# Design review: a minibinder against a thiol-disulfide isomerase

The target is a thiol-disulfide isomerase from Candidatus Kinetoplastibacterium.

Target sequence: MILTPDKKIELLKNNDNSFLIACLCAEWCGICREYKSKFHELSEKMTEHYFYWIDVEENIDLINDEDITDFPTILIQNRRKIFFLGPVNTNINRLIKIIGNINLNDQNISTNIPNIWEKLEKN

Starting binder: SFEELDKYLEELRKYPRVYFAVKFVRKYGSPEEQREALRKKSHEEDYEELLREMREALREVKQ

Computed backbone of the complex, before any changes:
Amino acid sequence: MILTPDKKIELLKNNDNSFLIACLCAEWCGICREYKSKFHELSEKMTEHYFYWIDVEENIDLINDEDITDFPTILIQNRRKIFFLGPVNTNINRLIKIIGNINLNDQNISTNIPNIWEKLEKN
Amino acid sequence: SFEELDKYLEELRKYPRVYFAVKFVRKYGSPEEQREALRKKSHEEDYEELLREMREALREVKQ
């Protein structure tokens, strides 16, 4: 299921194997609309993960935007660390590979973007 | 101009559409490259409106 930050989610599982997978986009970005449907379809296949669609124009305070300069941008994290942050093209197979290659022992990605898992829990 | 918009980038945070568009074009070197990159990245219906919003936002922050 694809989620948005304005939806309150009672249960973000505290499970290290369940990832928050966020797509950061701006409404003016044309390719984001095509990507959104592919992102949604993937979310229905990978039900163990939480897929979030984040409109940065409406959520400028949710993210520290210093590292966000292109769209779509994918952020993948669990409660403890960020496993991926970067722009992607519209080929959803790239995202599938990124998700499949995540190792829980990988080093945390250093970024100024706050851990949005914590922010979404507090909402 | 995009160069002038970039000078006021922090003030543009109150115009989020403009703010993120200016941040996107910063990585391109010439005004023509910046315009073309924005046109290609933007949804067709948003491009001309976004340019208009940029001009309006610039006027507001320069006051």

All structures and outcomes here come from computed predictions of the interface, not from measurements.

## Trial 1: Position 43

With H to V at position 43 in place, the binder is predicted to roughly match the starting design. Binder H43, in a loop, lies against target G30 and R33 and hydrogen-bonds to R33 and the W28 backbone. Valine keeps only the G30 contact, while binder R17 gains packing with target W28 and binder K41 a backbone bond to target I31. The histidine seems dispensable, but the start remains the working design.

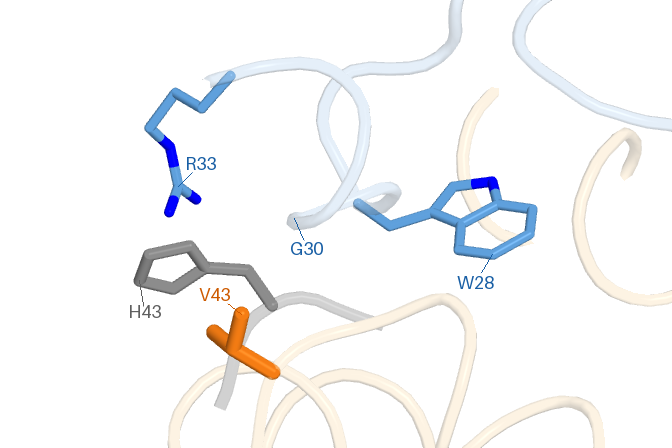
H to V at position 43 beside target W28, G30 and R33, with the old side chain gray, the new one orange and target residues blue. Dashes in these pictures mark polar contacts in a single prediction; the discussion ignores those that don't recur across predictions.

## Trial 2: Positions 13 and 50

According to the prediction, R to A at position 13 with L to F at position 50 makes the binder worse at holding the target. In helix 1, alanine gives up the salt bridge to target D65 and hardly reaches target I60. In helix 4, phenylalanine still meets target W28. Losing the arginine is the likelier cost, though neither mutation is tested alone.

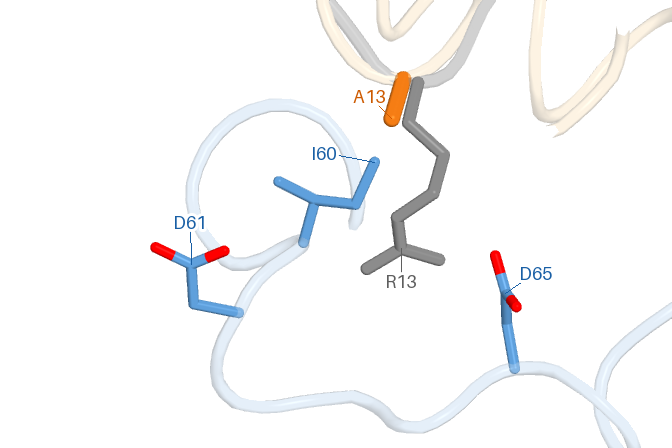
R to A at position 13, near target I60, D61 and D65.

## Trial 3: Positions 16 and 43

With P to T at position 16 and H to D at position 43, the modelled binder holds the target far less firmly. Binder P16, early in helix 2, rests on target E57, and binder H43 meets target W28, G30 and R33. The variant cannot be placed reliably, so its contacts are unknown. Valine's tolerance at 43 casts suspicion on the lost proline or the added negative charge.

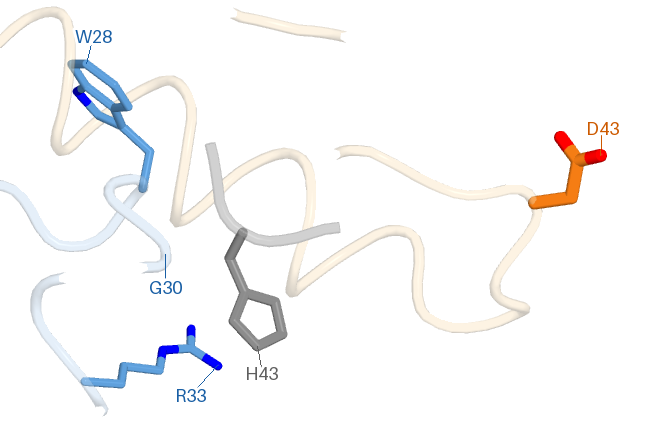
H to D at position 43, laid onto the working design's pose beside target W28, G30 and R33.

## Trial 4: Position 24

With F to K at position 24 in place, the binder is predicted to underperform the working design. The helix 2 phenylalanine lies against target W28 and D70. Lysine contacts target T69 and forms a salt bridge with D70, but leaves W28. The binder shifts, and its R17 loses target E57. A new charge pair apparently cannot replace aromatic packing against the tryptophan.

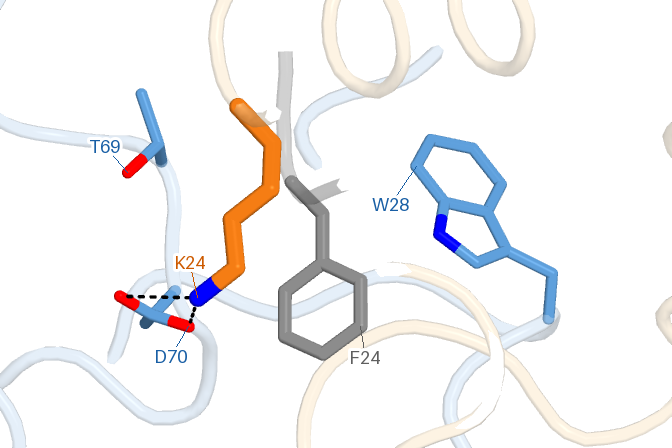
F to K at position 24, with target W28, T69 and D70.

## Trial 5: Positions 13 and 46

According to the prediction, R to T at position 13 with D to L at position 46 makes the binder far worse at holding the target. Both mutations remove a salt-bridging side chain: binder R13 pairs with target D65, and binder D46, in helix 4, with target R33. No dependable model of the complex emerges to show which matters more.

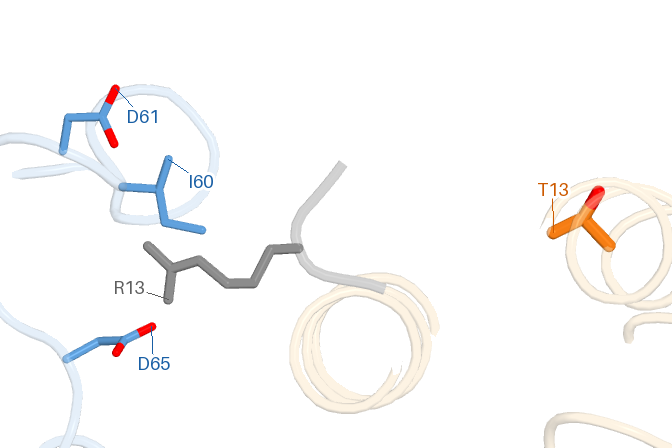
R to T at position 13, laid onto the working design's pose near target I60, D61 and D65.

## Trial 6: Position 46

With D to Q at position 46, the binder is expected to hold the target more firmly. Glutamine keeps the packing against target W28 and gives up the salt bridge to target R33. No new contact explains the gain, although a neutral amide may be cheaper than a carboxylate to shield from water beside a tryptophan. This variant becomes the working design.

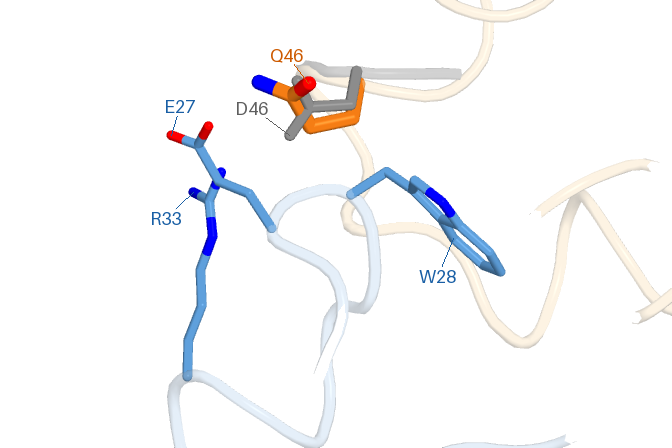
D to Q at position 46, with target E27, W28 and R33.

## Trial 7: Positions 23 and 41

With K to Y at position 23 and K to R at position 41 in place, the binder is predicted to fall far below the working design. Binder K23, in helix 2, bonds to both the backbone and the carboxylate of target D65. Binder K41, in helix 3, runs along target W28 and C29 to reach D70 and the F71 backbone. Tyrosine lacks the charge, and arginine's broader tip may fit poorly, but the variant's placement is too uncertain to tell.

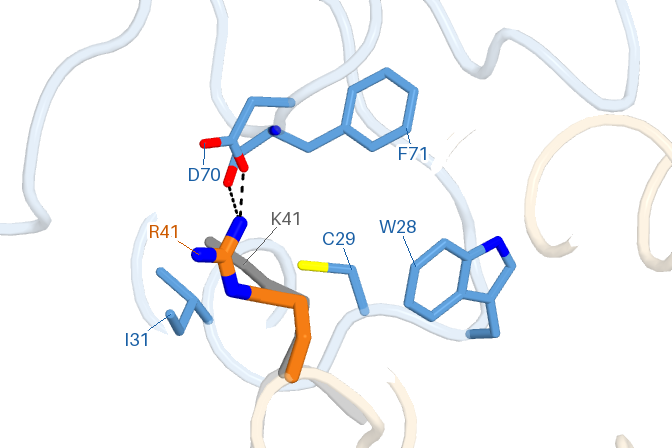
K to R at position 41, among target W28, C29, D70 and F71.

## Trial 8: Positions 41 and 43

According to the prediction, K to F at position 41 with H to S at position 43 makes the binder far worse at holding the target. Phenylalanine keeps the backbone bond to target G30 and touches I31, but loses lysine's contacts with target W28, C29, D70 and F71. Serine only grazes the target. Since position 43 tolerates valine, the missing lysine is the more probable cause.

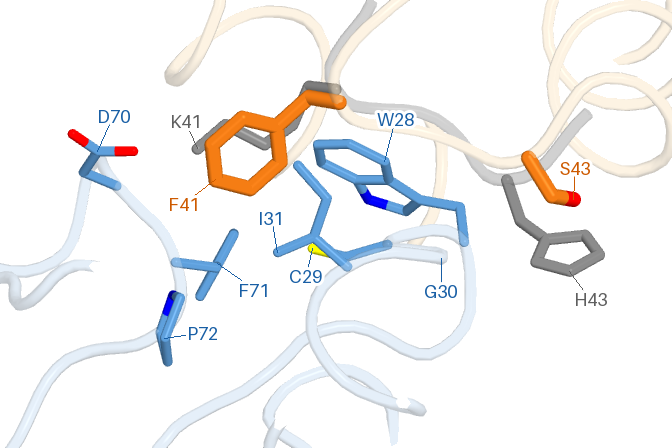
K to F at position 41 and H to S at position 43, with target W28 through I31, D70 and F71.

## Trial 9: Positions 27 and 55

With K to N at position 27 and R to E at position 55, the modelled binder holds the target more firmly. In helix 2, asparagine trades lysine's salt bridge with target D70 for a hydrogen bond to the target T69 backbone, perhaps leaving D70 more fully to binder K41. Position 55, in helix 4, has no lasting target contact in either form. The credit cannot be divided, and both mutations enter the working design.

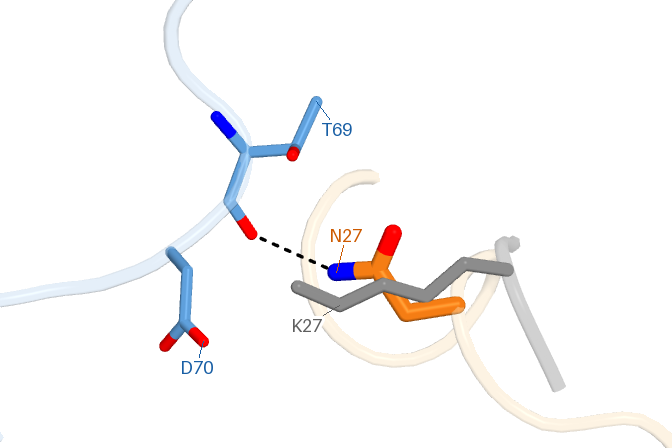
K to N at position 27, beside target T69 and D70.

## Trial 10: Positions 41 and 50

With K to A at position 41 and L to A at position 50 in place, the binder is predicted to underperform the working design by a wide margin. Both original side chains lie against target W28, and the lysine also bonds to target D70 and F71. The variant finds no convincing position on the target, plausibly because methyl groups are too short for these roles.

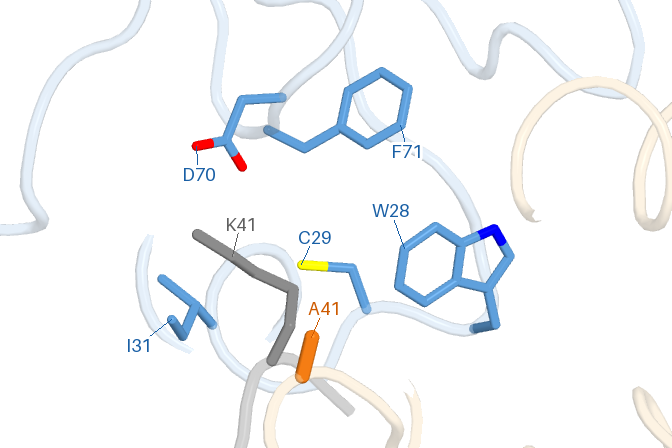
K to A at position 41, among target W28, C29, D70 and F71.

## Trial 11: Positions 13 and 21

According to the prediction, R to Y at position 13 with A to W at position 21 makes the binder far worse at holding the target. Binder A21, in helix 2, already touches target W28, so a bulky ring may not fit. Tyrosine also cannot form arginine's salt bridge with target D65. Without a trustworthy complex, both explanations remain inferences.

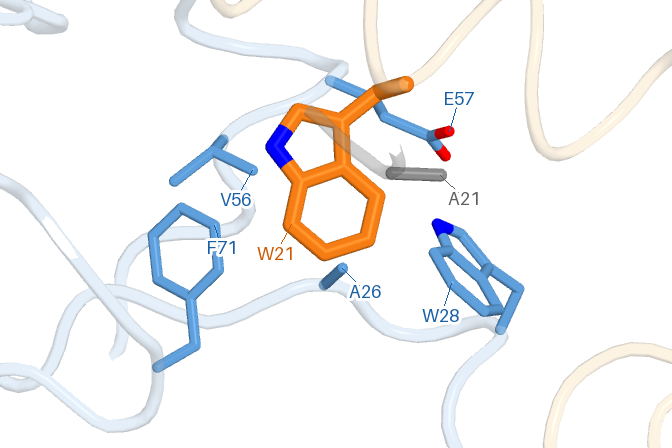
A to W at position 21, near target W28, V56, E57 and F71.

## Trial 12: Positions 17 and 45

With R to Y at position 17 and E to R at position 45, the binder is expected to hold the target far less firmly. Binder R17, in helix 2, forms salt bridges with target E27 and E57, whereas tyrosine only rests against them and W28. In helix 4, binder E45 pairs with target R33, but arginine finds no stable partner. The lost charge pairs probably account for the drop.

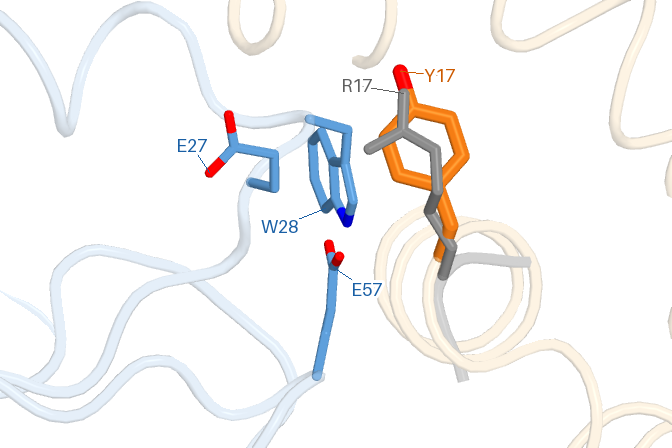
R to Y at position 17, with target E27, W28 and E57.

## Trial 13: Position 41

With K to D at position 41 in place, the binder is predicted to trail the working design badly, with no reliable bound arrangement. This single mutation isolates the lysine, whose long chain lies along target W28, C29 and I31 and whose amine reaches target D70 and the F71 backbone. Aspartate is presumably too short for that packing and repelled by D70.

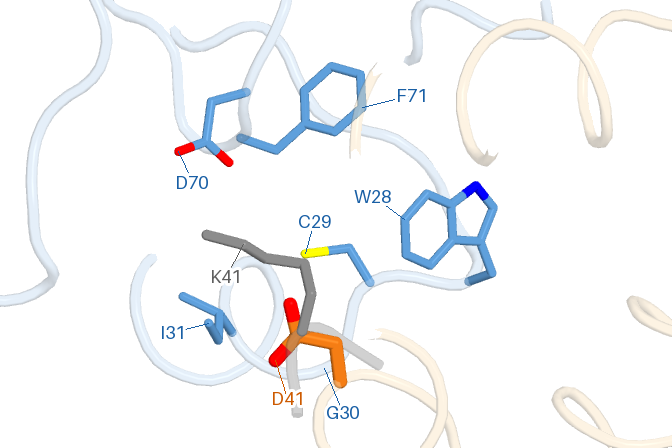
K to D at position 41, with target W28 through I31, D70 and F71.

## Trial 14: Positions 17 and 40

According to the prediction, R to H at position 17 with K to R at position 40 makes the binder far worse at holding the target. Histidine still touches target W28 and hydrogen-bonds to E57, but the salt bridges to target E27 and E57 are gone. Position 40, in helix 3, merely brushes target I31 either way. As in trial 12, the contacts suggest that position 17 needs its long, positive side chain.

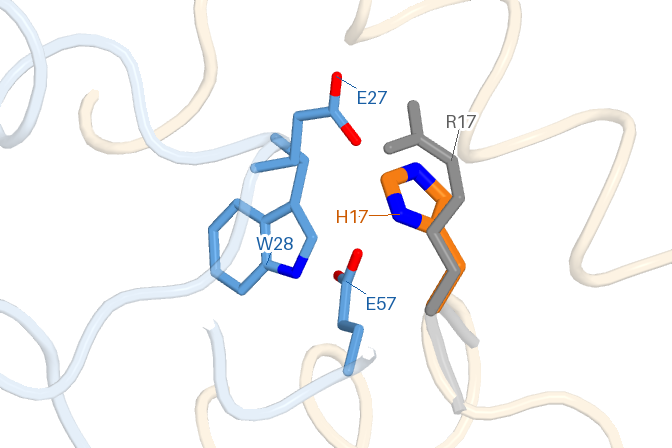
R to H at position 17, with target E27, W28 and E57.

## Trial 15: Positions 21 and 23

With A to G at position 21 and K to V at position 23, the modelled binder holds the target far less firmly and has no well-defined placement. Glycine removes the methyl group that meets target W28. Valine cannot reproduce lysine's salt bridge to target D65 or its bonds to the D65 and I68 backbones. Both replacements also favor helices less, which may weaken helix 2.

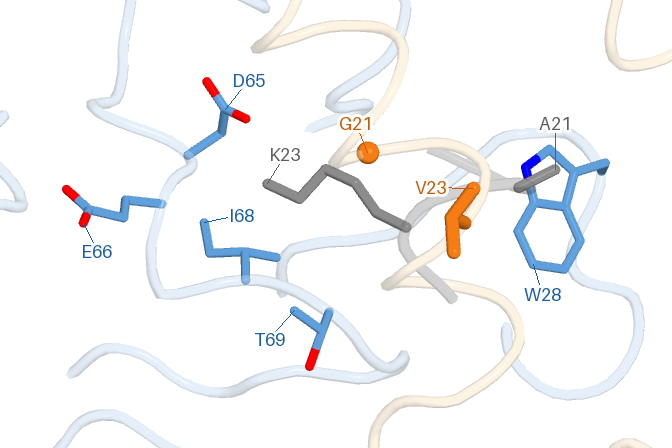
K to V at position 23 and A to G at position 21, laid onto the working design's pose near target W28, D65 and I68.

## Trial 16: Positions 16 and 24

With P to R at position 16 and F to D at position 24 in place, the binder is predicted to greatly underperform the working design. The proline that meets target E57 is gone, and an acid replaces the ring beside target W28 and D70. Lost packing and repulsion from D70 are plausible causes, but the model is too uncertain to show new contacts.

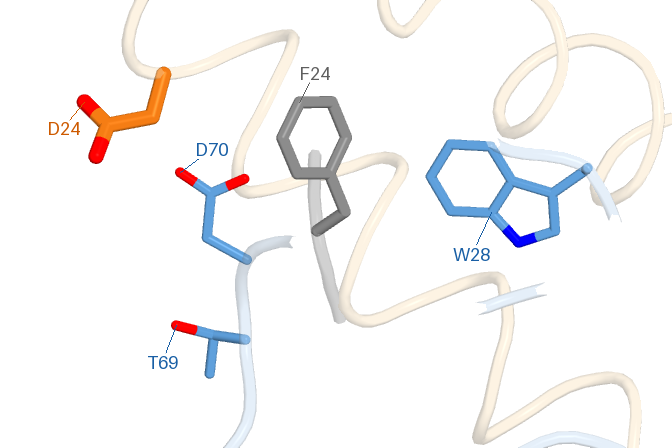
F to D at position 24, laid onto the working design's pose beside target W28, T69 and D70.

## Trial 17: Positions 42 and 43

According to the prediction, S to A at position 42 with H to G at position 43 makes the binder better at holding the target. Serine, at the end of helix 3, only skims the target, while alanine settles against target W28 and makes a backbone hydrogen bond with G30. Glycine gives up histidine's contacts, by now with target G30, I31 and E34. Binder R17 gains a backbone bond to target W28 and loses its salt bridge to E57. A smaller, more flexible turn may let the helix sit closer, and both mutations join the working design.

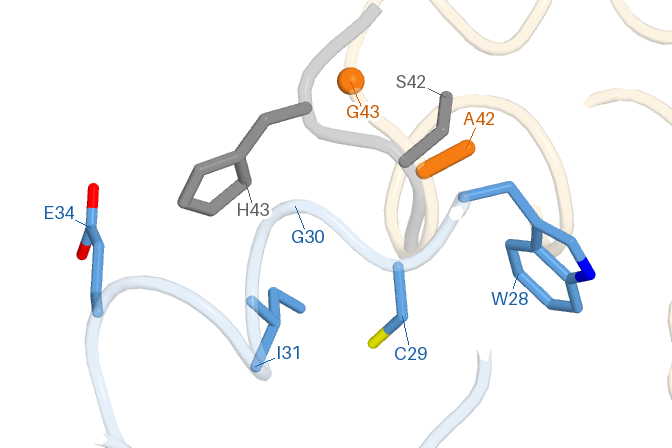
S to A at position 42 and H to G at position 43, with target W28, G30, I31 and E34.

## Trial 18: Positions 13 and 16

With R to W at position 13 and P to K at position 16, the binder is expected to hold the target less firmly. Tryptophan covers target I60 and D65 but forfeits the salt bridge. Lysine touches target E57 and I60 without forming one, and binder Y19 loses target I60. The added bulk seems a poor trade for the charge pair, though the proline's loss may also contribute.

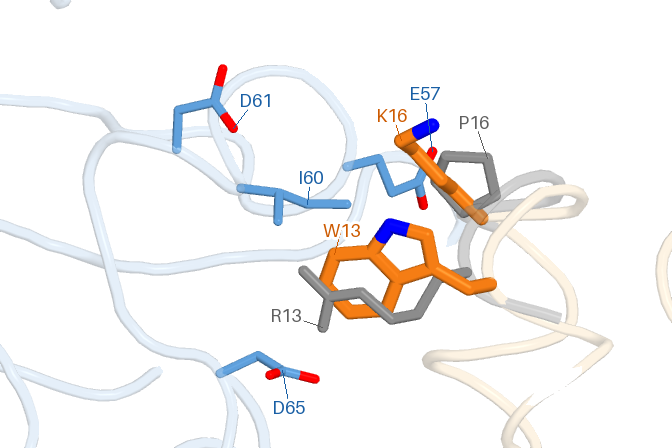
R to W at position 13 and P to K at position 16, with target E57, I60 and D65.

## The final design

The best design comes from trial 17 and is predicted to be far better than the start, with a confidently modelled interface. It carries K to N at position 27, S to A at position 42, H to G at position 43, D to Q at position 46 and R to E at position 55.

Final binder: SFEELDKYLEELRKYPRVYFAVKFVRNYGSPEEQREALRKKAGEEQYEELLREMEEALREVKQ

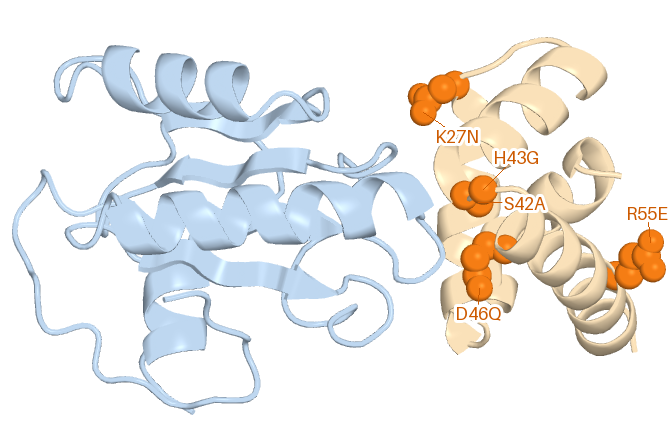
The whole final complex, with the target pale blue, the binder pale orange and side chains that differ from the start as orange spheres.

## What this target wants

The predictions favor a binder that surrounds target W28, here with R17, A21, F24, L38, K41, A42, Q46 and L50. They prefer an aromatic ring to a charge at 24, and glutamine to aspartate at 46. Binder Y19 and F20 cover the patch around target I60 but, like L38, are untested.

They also favor positive side chains at specific target acids: binder K41 at D70, R17 at E27 and beside E57, and R13 and K23 at D65. The case for K41 is firmest, since the others rest on paired mutations. So does the support for proline at 16, alanine at 21, asparagine at 27 and the small alanine-glycine pair at 42 and 43.

The predictions argue against replacing binder K41, removing the charge at 13, 17 or 23, or sacrificing packing on target W28 for a new charge pair. Not every salt bridge needs keeping: those from binder positions 27 and 46 disappear in designs predicted to bind better.